User: The target is the bacterial CRISPR system Cms protein Csm2.

Target sequence: MNQHNRPQNRPQSETPPAEEVQRAIRDGGKALVDLAERVGRQVKNEGLTTNQIRNIYGIVKQMEMRMKAPQQSDTGWNWYHELMMLKPKMAYAAARASGRGAETLAKVLSVAIDEVGSDRGKFPRFVDLFEAILAYHKAAGGK

Starting minibinder: MSEESRRMRRDTREFLRETGLTDEEAEEKLAAMLRGEVSVEEEDRFYDDLGKSEEGIRFMRRAHRRFLAARRAQ

Backbone model:
């Protein structure tokens, strides 16, 4: 007999607290892996498909490869601008997606992007988080 | 045959039922995946197999943490 007492009008947060996402980027390791497992399962349950975010992930992997190649550091590449542009691209993908999965992912990754900020050394943590989320999405049965 | 050999065979049998790999083989494969040495299709299949059991999920958590820790130690 406990289903009668749910609070009305309380906003329901369906994304991890921003502080937890920030900690995952700063600390990596357990903080990152635990967050990724929870988000991955959540976005699978919310209907995320890899098709919905395929282009975003492709851009992220191209950035990762470019940062690892020695010659790109001298080409005038504005990696920070490209990182910031992921936010509107994710919002657009979420607006087109059925279900809430792409929106949830966009919210988590936007906080992560902000924690990377202009600190290029944190970018690998953003990639680690994105890849781990997708791994747990797939492990949960995601397509 | 030692006690450790018997335990290892039991653990191998359980893990093999769900992944087709021993713990050692699975860890080597995950590390290769994280280094980008495995195709996307093979990665997806491996993660799908791991997700079929609680033991597979626990393995993913351990292996990911270990890989990230080893990379930072460099």
């Amino acid at each position: 007999m406990n289903q009668h007492n749910r609070p009305q009008n309380r906003p329901q947060s369906e994304t991890p607290p921003a502080e937890e996402v920030q900690r995952a980027i700063r600390d990596g390791g357990k903080a990152l892996v635990d967050l990724a497992e929870r988000v991955g399962r959540q976005v699978k349950n919310e209907g995320l498909t890899t098709n919905q975010i395929r282009n975003i992930y492709g851009i992220v992997k191209q950035m990762e490869m470019r940062m690892k190649a020695p010659q790109q550091s001298d080409t005038g590449w504005n990696w920070y601008h490209e990182l910031m542009m992921l936010k509107p691209k994710m919002a657009y993908a979420a607006a087109r997606a059925s279900g809430r999965g792409a929106e949830t992912l966009a919210k988590v990754l936007s906080v992560a992007i902000d924690e990377v900020g202009s600190d290029r050394g944190k970018f690998p943590r953003f990639v680690d988080l994105f890849e781990a989320i997708l791994a747990y999405h797939k492990a949960a049965g995601g397509k | 045959m030692s006690e450790e050999s018997r335990r290892m065979r039991r653990d191998t049998r359980e893990f093999l039922r769900e992944t087709g790999l021993t713990d050692e083989e699975a860890e080597e494969k995950l590390a290769a995946m994280l280094r980008g040495e495995v195709s996307v299709e093979e990665e997806d299949r491996f993660y799908d197999d791991l997700g079929k059991s609680e033991e597979g999920i626990r393995f993913m958590r351990r292996a990911h943490r270990r890989f990230l820790a080893a990379r930072r130690a460099q």

All structures and binding changes here are computed predictions, not measurements. What does the binder substitution Y47F do to affinity?

Advisor: It reduces predicted affinity. Binder Tyr47 rests against target Ala135 and Lys138. Phenylalanine keeps the ring but drops the hydroxyl, which suggests that the polar tip matters. The variant has no reliable pose, so its contacts are unknown.

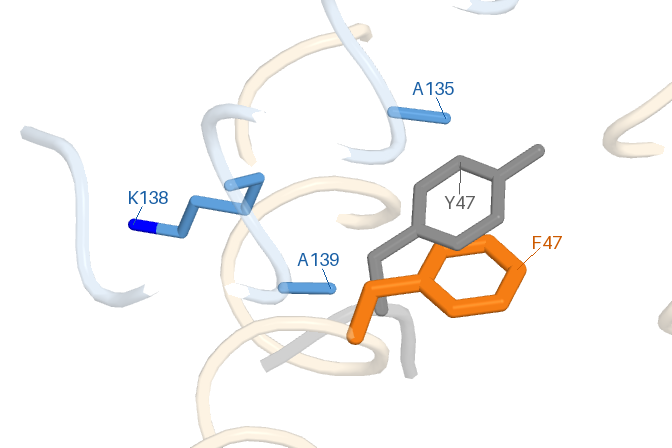
Y47F overlaid on the earlier pose near target Ala135 and Lys138, with the old side chain gray, the new one orange and target residues blue. The close-ups each come from a single predicted structure, whose polar contacts are dashed; the text goes by what most predictions agree on, which may be fewer bonds.

User: How does G51A alter recognition of the target?

Advisor: Predicted recognition worsens. Binder Gly51, in helix 3, only grazes target Ala139, and the alanine variant cannot be placed with confidence. There may be too little room even for a methyl group.

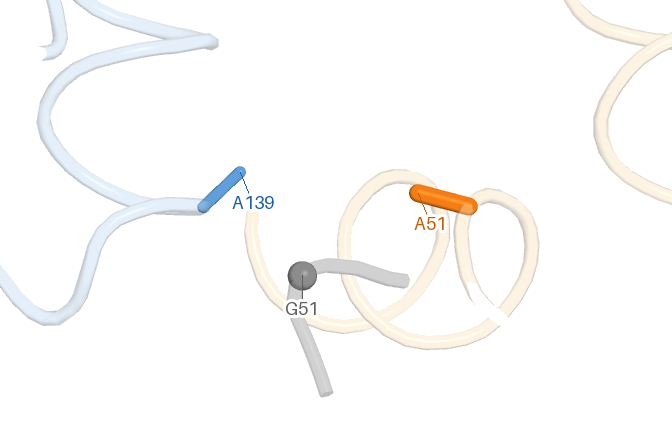
G51A overlaid on the earlier pose beside target Ala139.

User: Is the D48W version a better binder than the current lead?

Advisor: No, it is predicted to be poorer. Binder Asp48 brushes target Lys138. Tryptophan adds bulk and removes a negative charge near that lysine. Either could hurt, but no dependable structure shows which.

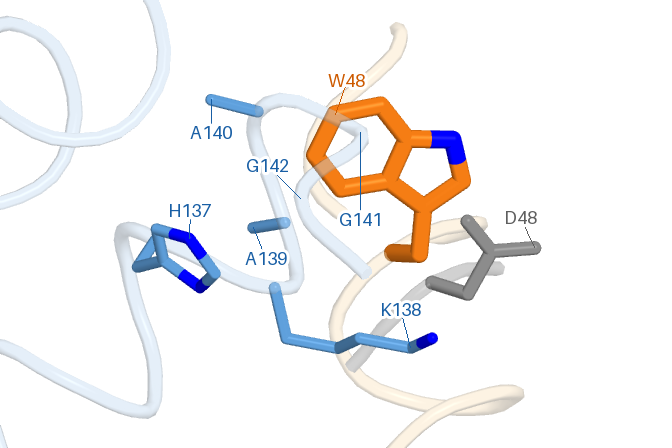
D48W superimposed on the earlier pose, with target His137 through Gly142.

User: Is L68M bad news for binding?

Advisor: Yes, modelled binding weakens. Binder Leu68, in helix 4, lightly touches target Gly29, Leu32, Val33 and Asp128. Methionine's placement is uncertain, and its flexible chain may fit this patch less well than branched leucine.

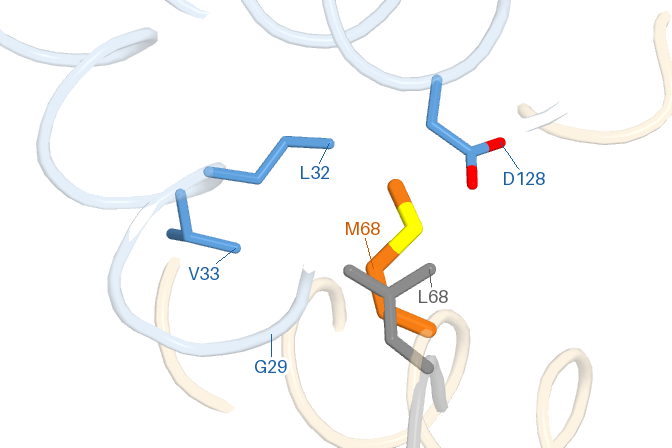
L68M among target Gly29, Leu32, Val33 and Asp128.

User: What does R71K do to affinity?

Advisor: It raises predicted affinity greatly, and this variant becomes the current lead. Binder Lys71 forms a salt bridge with target Asp128 just as arginine does, so that contact does not explain the gain. Elsewhere, binder Arg61 gains a salt bridge to target Asp34 and packing against Tyr136, though it also nears the target's positive Lys30. The benefit may come from helix 4 settling differently.

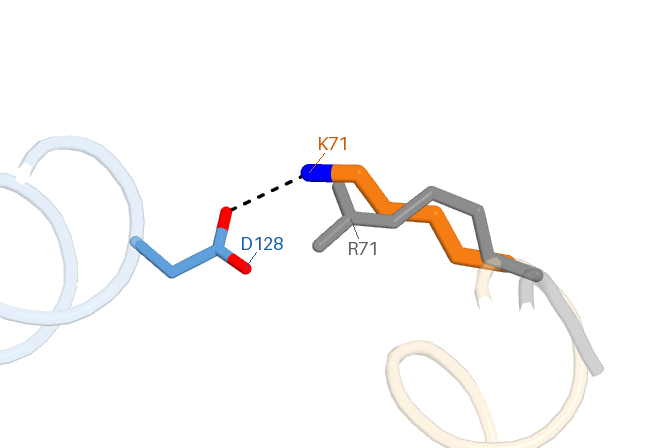
R71K beside target Asp128.

User: With Lys71 in the binder, how does Y47F alter recognition?

Advisor: Predicted recognition worsens sharply. In the current lead, Tyr47 still lies against target Ala135 and Lys138, and phenylalanine again leaves no trustworthy pose. A loss in both backgrounds strengthens the case for the hydroxyl, although no hydrogen bond is seen that would explain it.

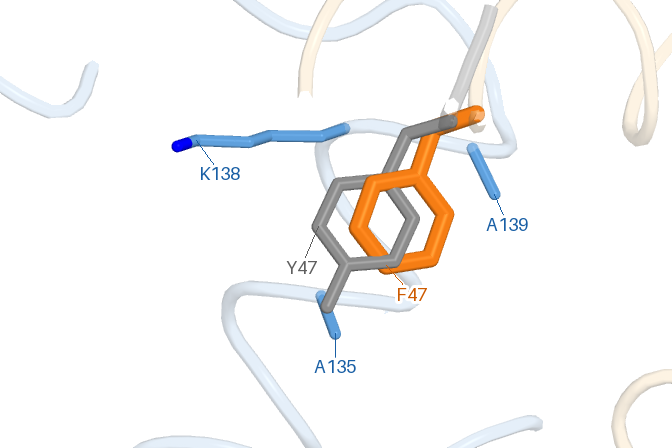
Y47F overlaid on the earlier pose near target Ala135, Lys138 and Ala139.

User: Does the R61F version bind better than the current lead?

Advisor: No, it is expected to bind far more poorly. Binder Arg61 forms salt bridges with target Asp34 and Glu37 and packs against Val33, Glu37 and Tyr136. The variant's contacts are unresolved, but a neutral ring cannot pair with those acids, which probably accounts for the loss.

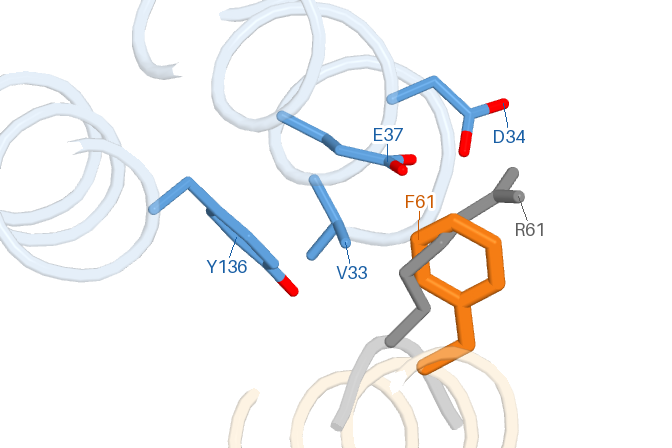
R61F laid onto the earlier pose among target Val33, Asp34, Glu37 and Tyr136.

User: Is combining E43R, G51L and R61A bad news for binding?

Advisor: Yes, predicted binding falls steeply, with no convincing bound arrangement. In the current lead, Glu43 has no lasting target contact, Gly51 skims target Ala139, and Arg61 pairs with target Asp34 and Glu37. Lost salt bridges and crowding by leucine are both plausible causes, but this trial cannot separate the substitutions.

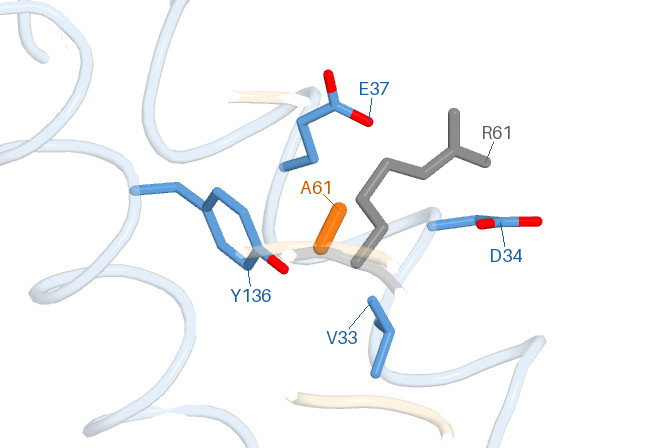
R61A laid onto the earlier pose near target Val33, Asp34, Glu37 and Tyr136.

User: What does G51M do to affinity?

Advisor: It greatly reduces computed affinity. Binder Gly51 sits by target Ala139 with no side chain, and adding a long one leaves the complex uncertain. As with alanine, the likely problem is space.

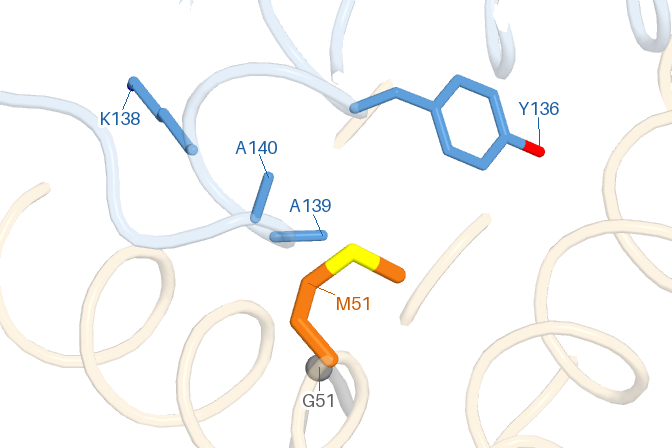
G51M superimposed on the earlier pose near target Tyr136, Lys138, Ala139 and Ala140.

User: How does R61Y change recognition?

Advisor: Modelled recognition becomes much worse, and no reliable pose emerges. Tyrosine can form hydrogen bonds, but it cannot reproduce the salt bridges from binder Arg61 to target Asp34 and Glu37. Together with R61F, this suggests that the site favors a flexible, positive side chain over an aromatic ring.

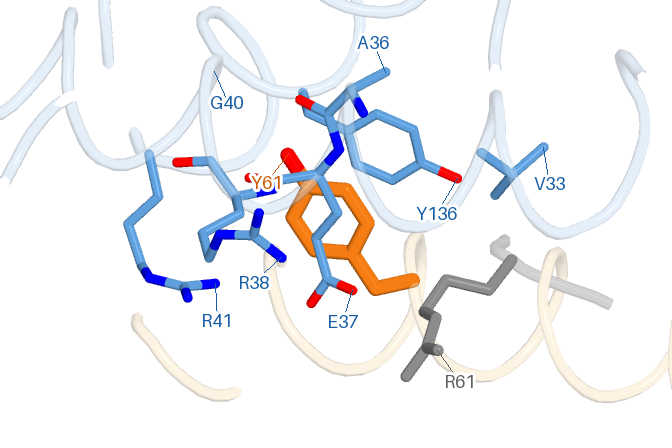
R61Y overlaid on the earlier pose near target Val33, Glu37, Arg41 and Tyr136.

User: Is the I57D version a better binder than the current lead?

Advisor: No, it is predicted to be far poorer. Binder Ile57 packs against target Glu37. Aspartate's position is uncertain, but it would offer less nonpolar surface and could put a negative charge beside that acid.

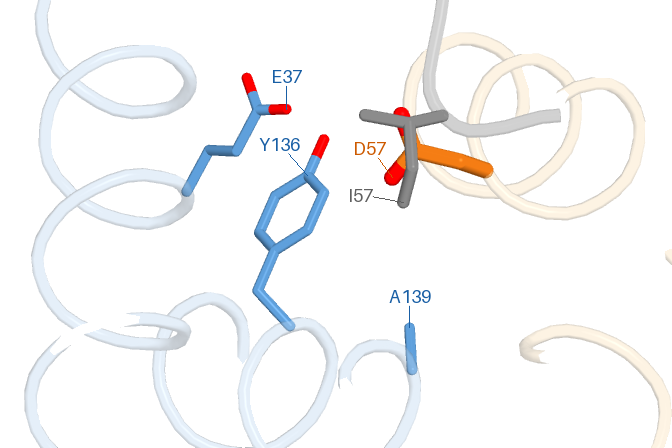
I57D with target Glu37, Tyr136 and Ala139.

User: Is G51L on its own bad news?

Advisor: Yes, expected binding drops heavily. The light touch of binder Gly51 on target Ala139 gives way to a complex that cannot be modelled confidently. Alanine, methionine and leucine all lose here, so glycine's value may lie in letting helix 3 approach the target closely.

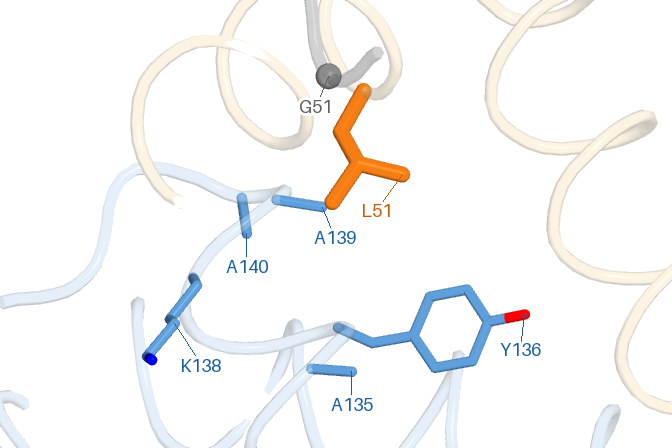
G51L laid onto the earlier pose near target Ala135, Tyr136, Lys138 and Ala139.

User: What do Y47G, R65D and R72K together do to affinity?

Advisor: They reduce predicted affinity severely, leaving no dependable pose. Glycine removes the binder ring that meets target Ala135 and Lys138. Aspartate reverses the charge of binder Arg65, which lies against target Lys30 and Val33, while binder position 72, near target Arg125, stays positive. Lost packing may contribute, and glycine and aspartate both tend to weaken helices, but no single substitution can be blamed.

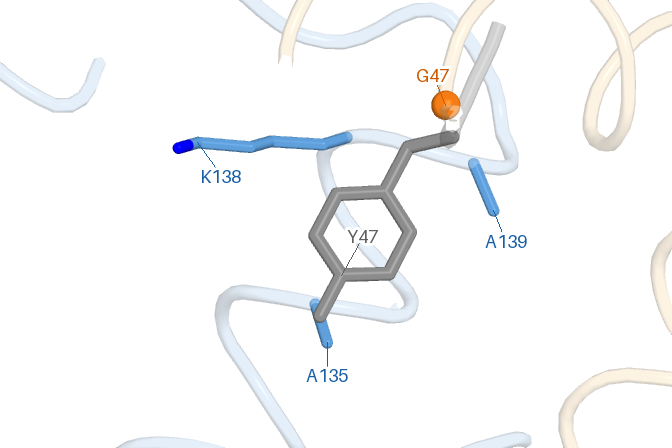
Y47G overlaid on the earlier pose near target Ala135, Lys138 and Ala139.

User: How does M60Y alter recognition?

Advisor: Predicted recognition is far worse. Binder Met60 nestles against target Ala135, Tyr136 and Ala139. The variant cannot be positioned reliably, perhaps because a rigid ring with a polar tip fits this largely nonpolar patch less well than pliable methionine.

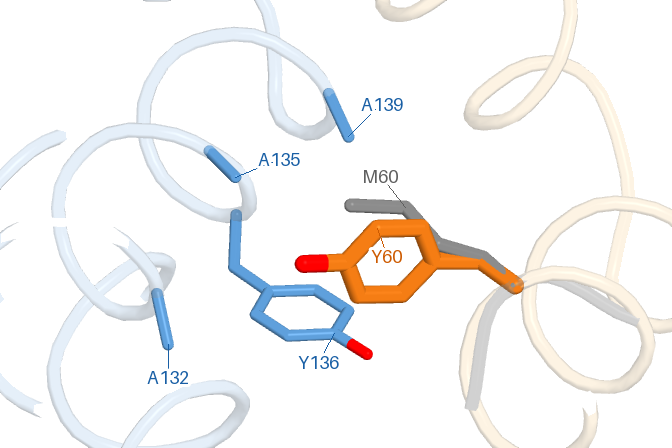
M60Y superimposed on the earlier pose among target Ala132, Ala135, Tyr136 and Ala139.

User: Does the R65E version bind better than the current lead?

Advisor: Yes, it is predicted to bind better, and the current lead now carries R65E with R71K. Binder Arg65 packs against target Lys30 and Val33, bringing positive charges together. Glutamate keeps the packing and removes that repulsion, which probably outweighs its own closeness to the target's negative Asp34. No salt bridge to target Lys30 appears.

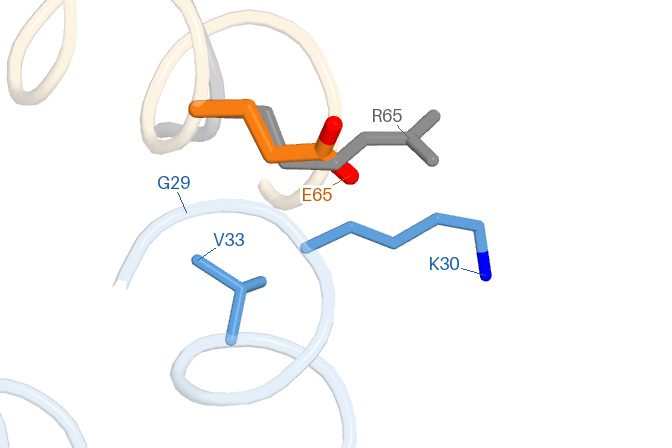
R65E beside target Gly29, Lys30 and Val33.

User: Is the combination of V40P, D49L and K71R bad news for binding?

Advisor: No, it is good news for predicted binding, and all three carry forward into the current lead. Binder positions 40 and 49, in helix 3, make no persistent target contact before or after, and the restored Arg71 keeps the salt bridge to target Asp128. These contacts do not explain the gain. An effect on the binder's own fold is possible, but none of the substitutions can be credited individually.

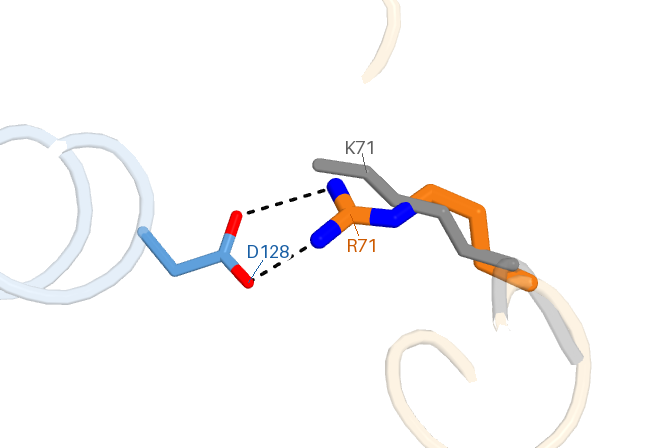
K71R beside target Asp128.

User: What do R61K, H64Q and E65Y together do to affinity?

Advisor: They reduce predicted affinity greatly, so the current lead stays. Binder Lys61 keeps arginine's contacts with target Val33 and Tyr136 and its salt bridge to Glu37, adding a bridge to Asp34 but losing the packing against Glu37. Binder Gln64 keeps histidine's hydrogen bond to target Tyr136 and its contact with Val33, but packs against Tyr136 instead of Ala132. Binder Tyr65 still rests on target Lys30 and Val33, and replaces the repulsion from Asp34 with a hydrogen bond. These contacts look reasonable and do not account for so large a loss, nor can it be assigned to one substitution.

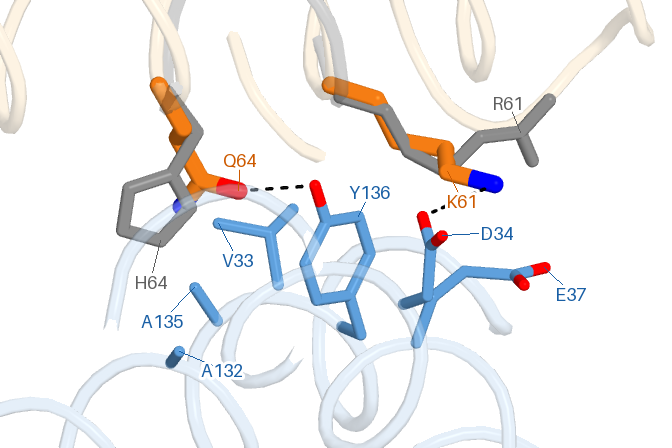
R61K and H64Q among target Val33, Asp34, Glu37, Ala132 and Tyr136.

User: Which design is best overall?

Advisor: The one produced by the V40P, D49L and K71R trial, which is predicted to bind far better than the start and has a confidently modelled interface. Because position 71 returns to arginine, it differs from the start only by V40P, D49L and R65E.

Final sequence: MSEESRRMRRDTREFLRETGLTDEEAEEKLAAMLRGEVSPEEEDRFYDLLGKSEEGIRFMRRAHERFLAARRAQ

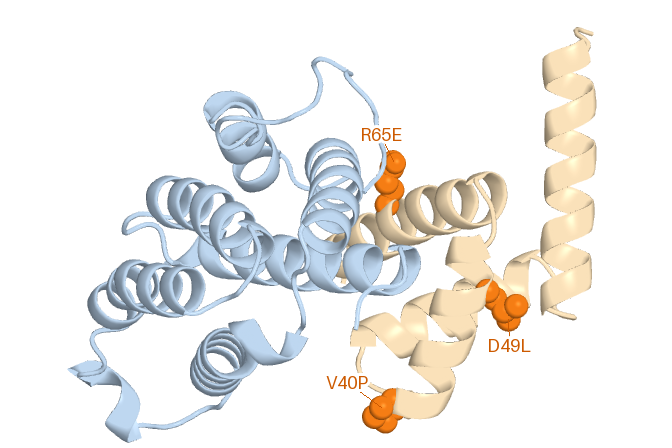
The whole final complex, with the target pale blue, the binder pale orange and the side chains that differ from the start as orange spheres.

User: What does this target want from a binder?

Advisor: The predictions favor nonpolar packing flanked by matched charges. On binder helix 4, that means flexible Met60 against target Ala135, Tyr136 and Ala139, nonpolar Ile57 and positive Arg61 at target Glu37, and His64 packing against target Val33 and Ala132 while hydrogen bonding to Tyr136. Binder position 65 does better with glutamate than arginine beside target Lys30. Target Asp128 takes packing from binder Leu68 and a salt bridge from position 71, where lysine wins as a lone substitution although the best design has arginine. On binder helix 3, Asp44 pairs with target Lys138, Tyr47 covers target Ala135 and Lys138, and position 51 does best as glycine.

The predictions argue against adding a side chain at binder position 51, removing the hydroxyl at 47, placing aromatic rings at 48, 60 or 61, or using aspartate at 57 or methionine at 68.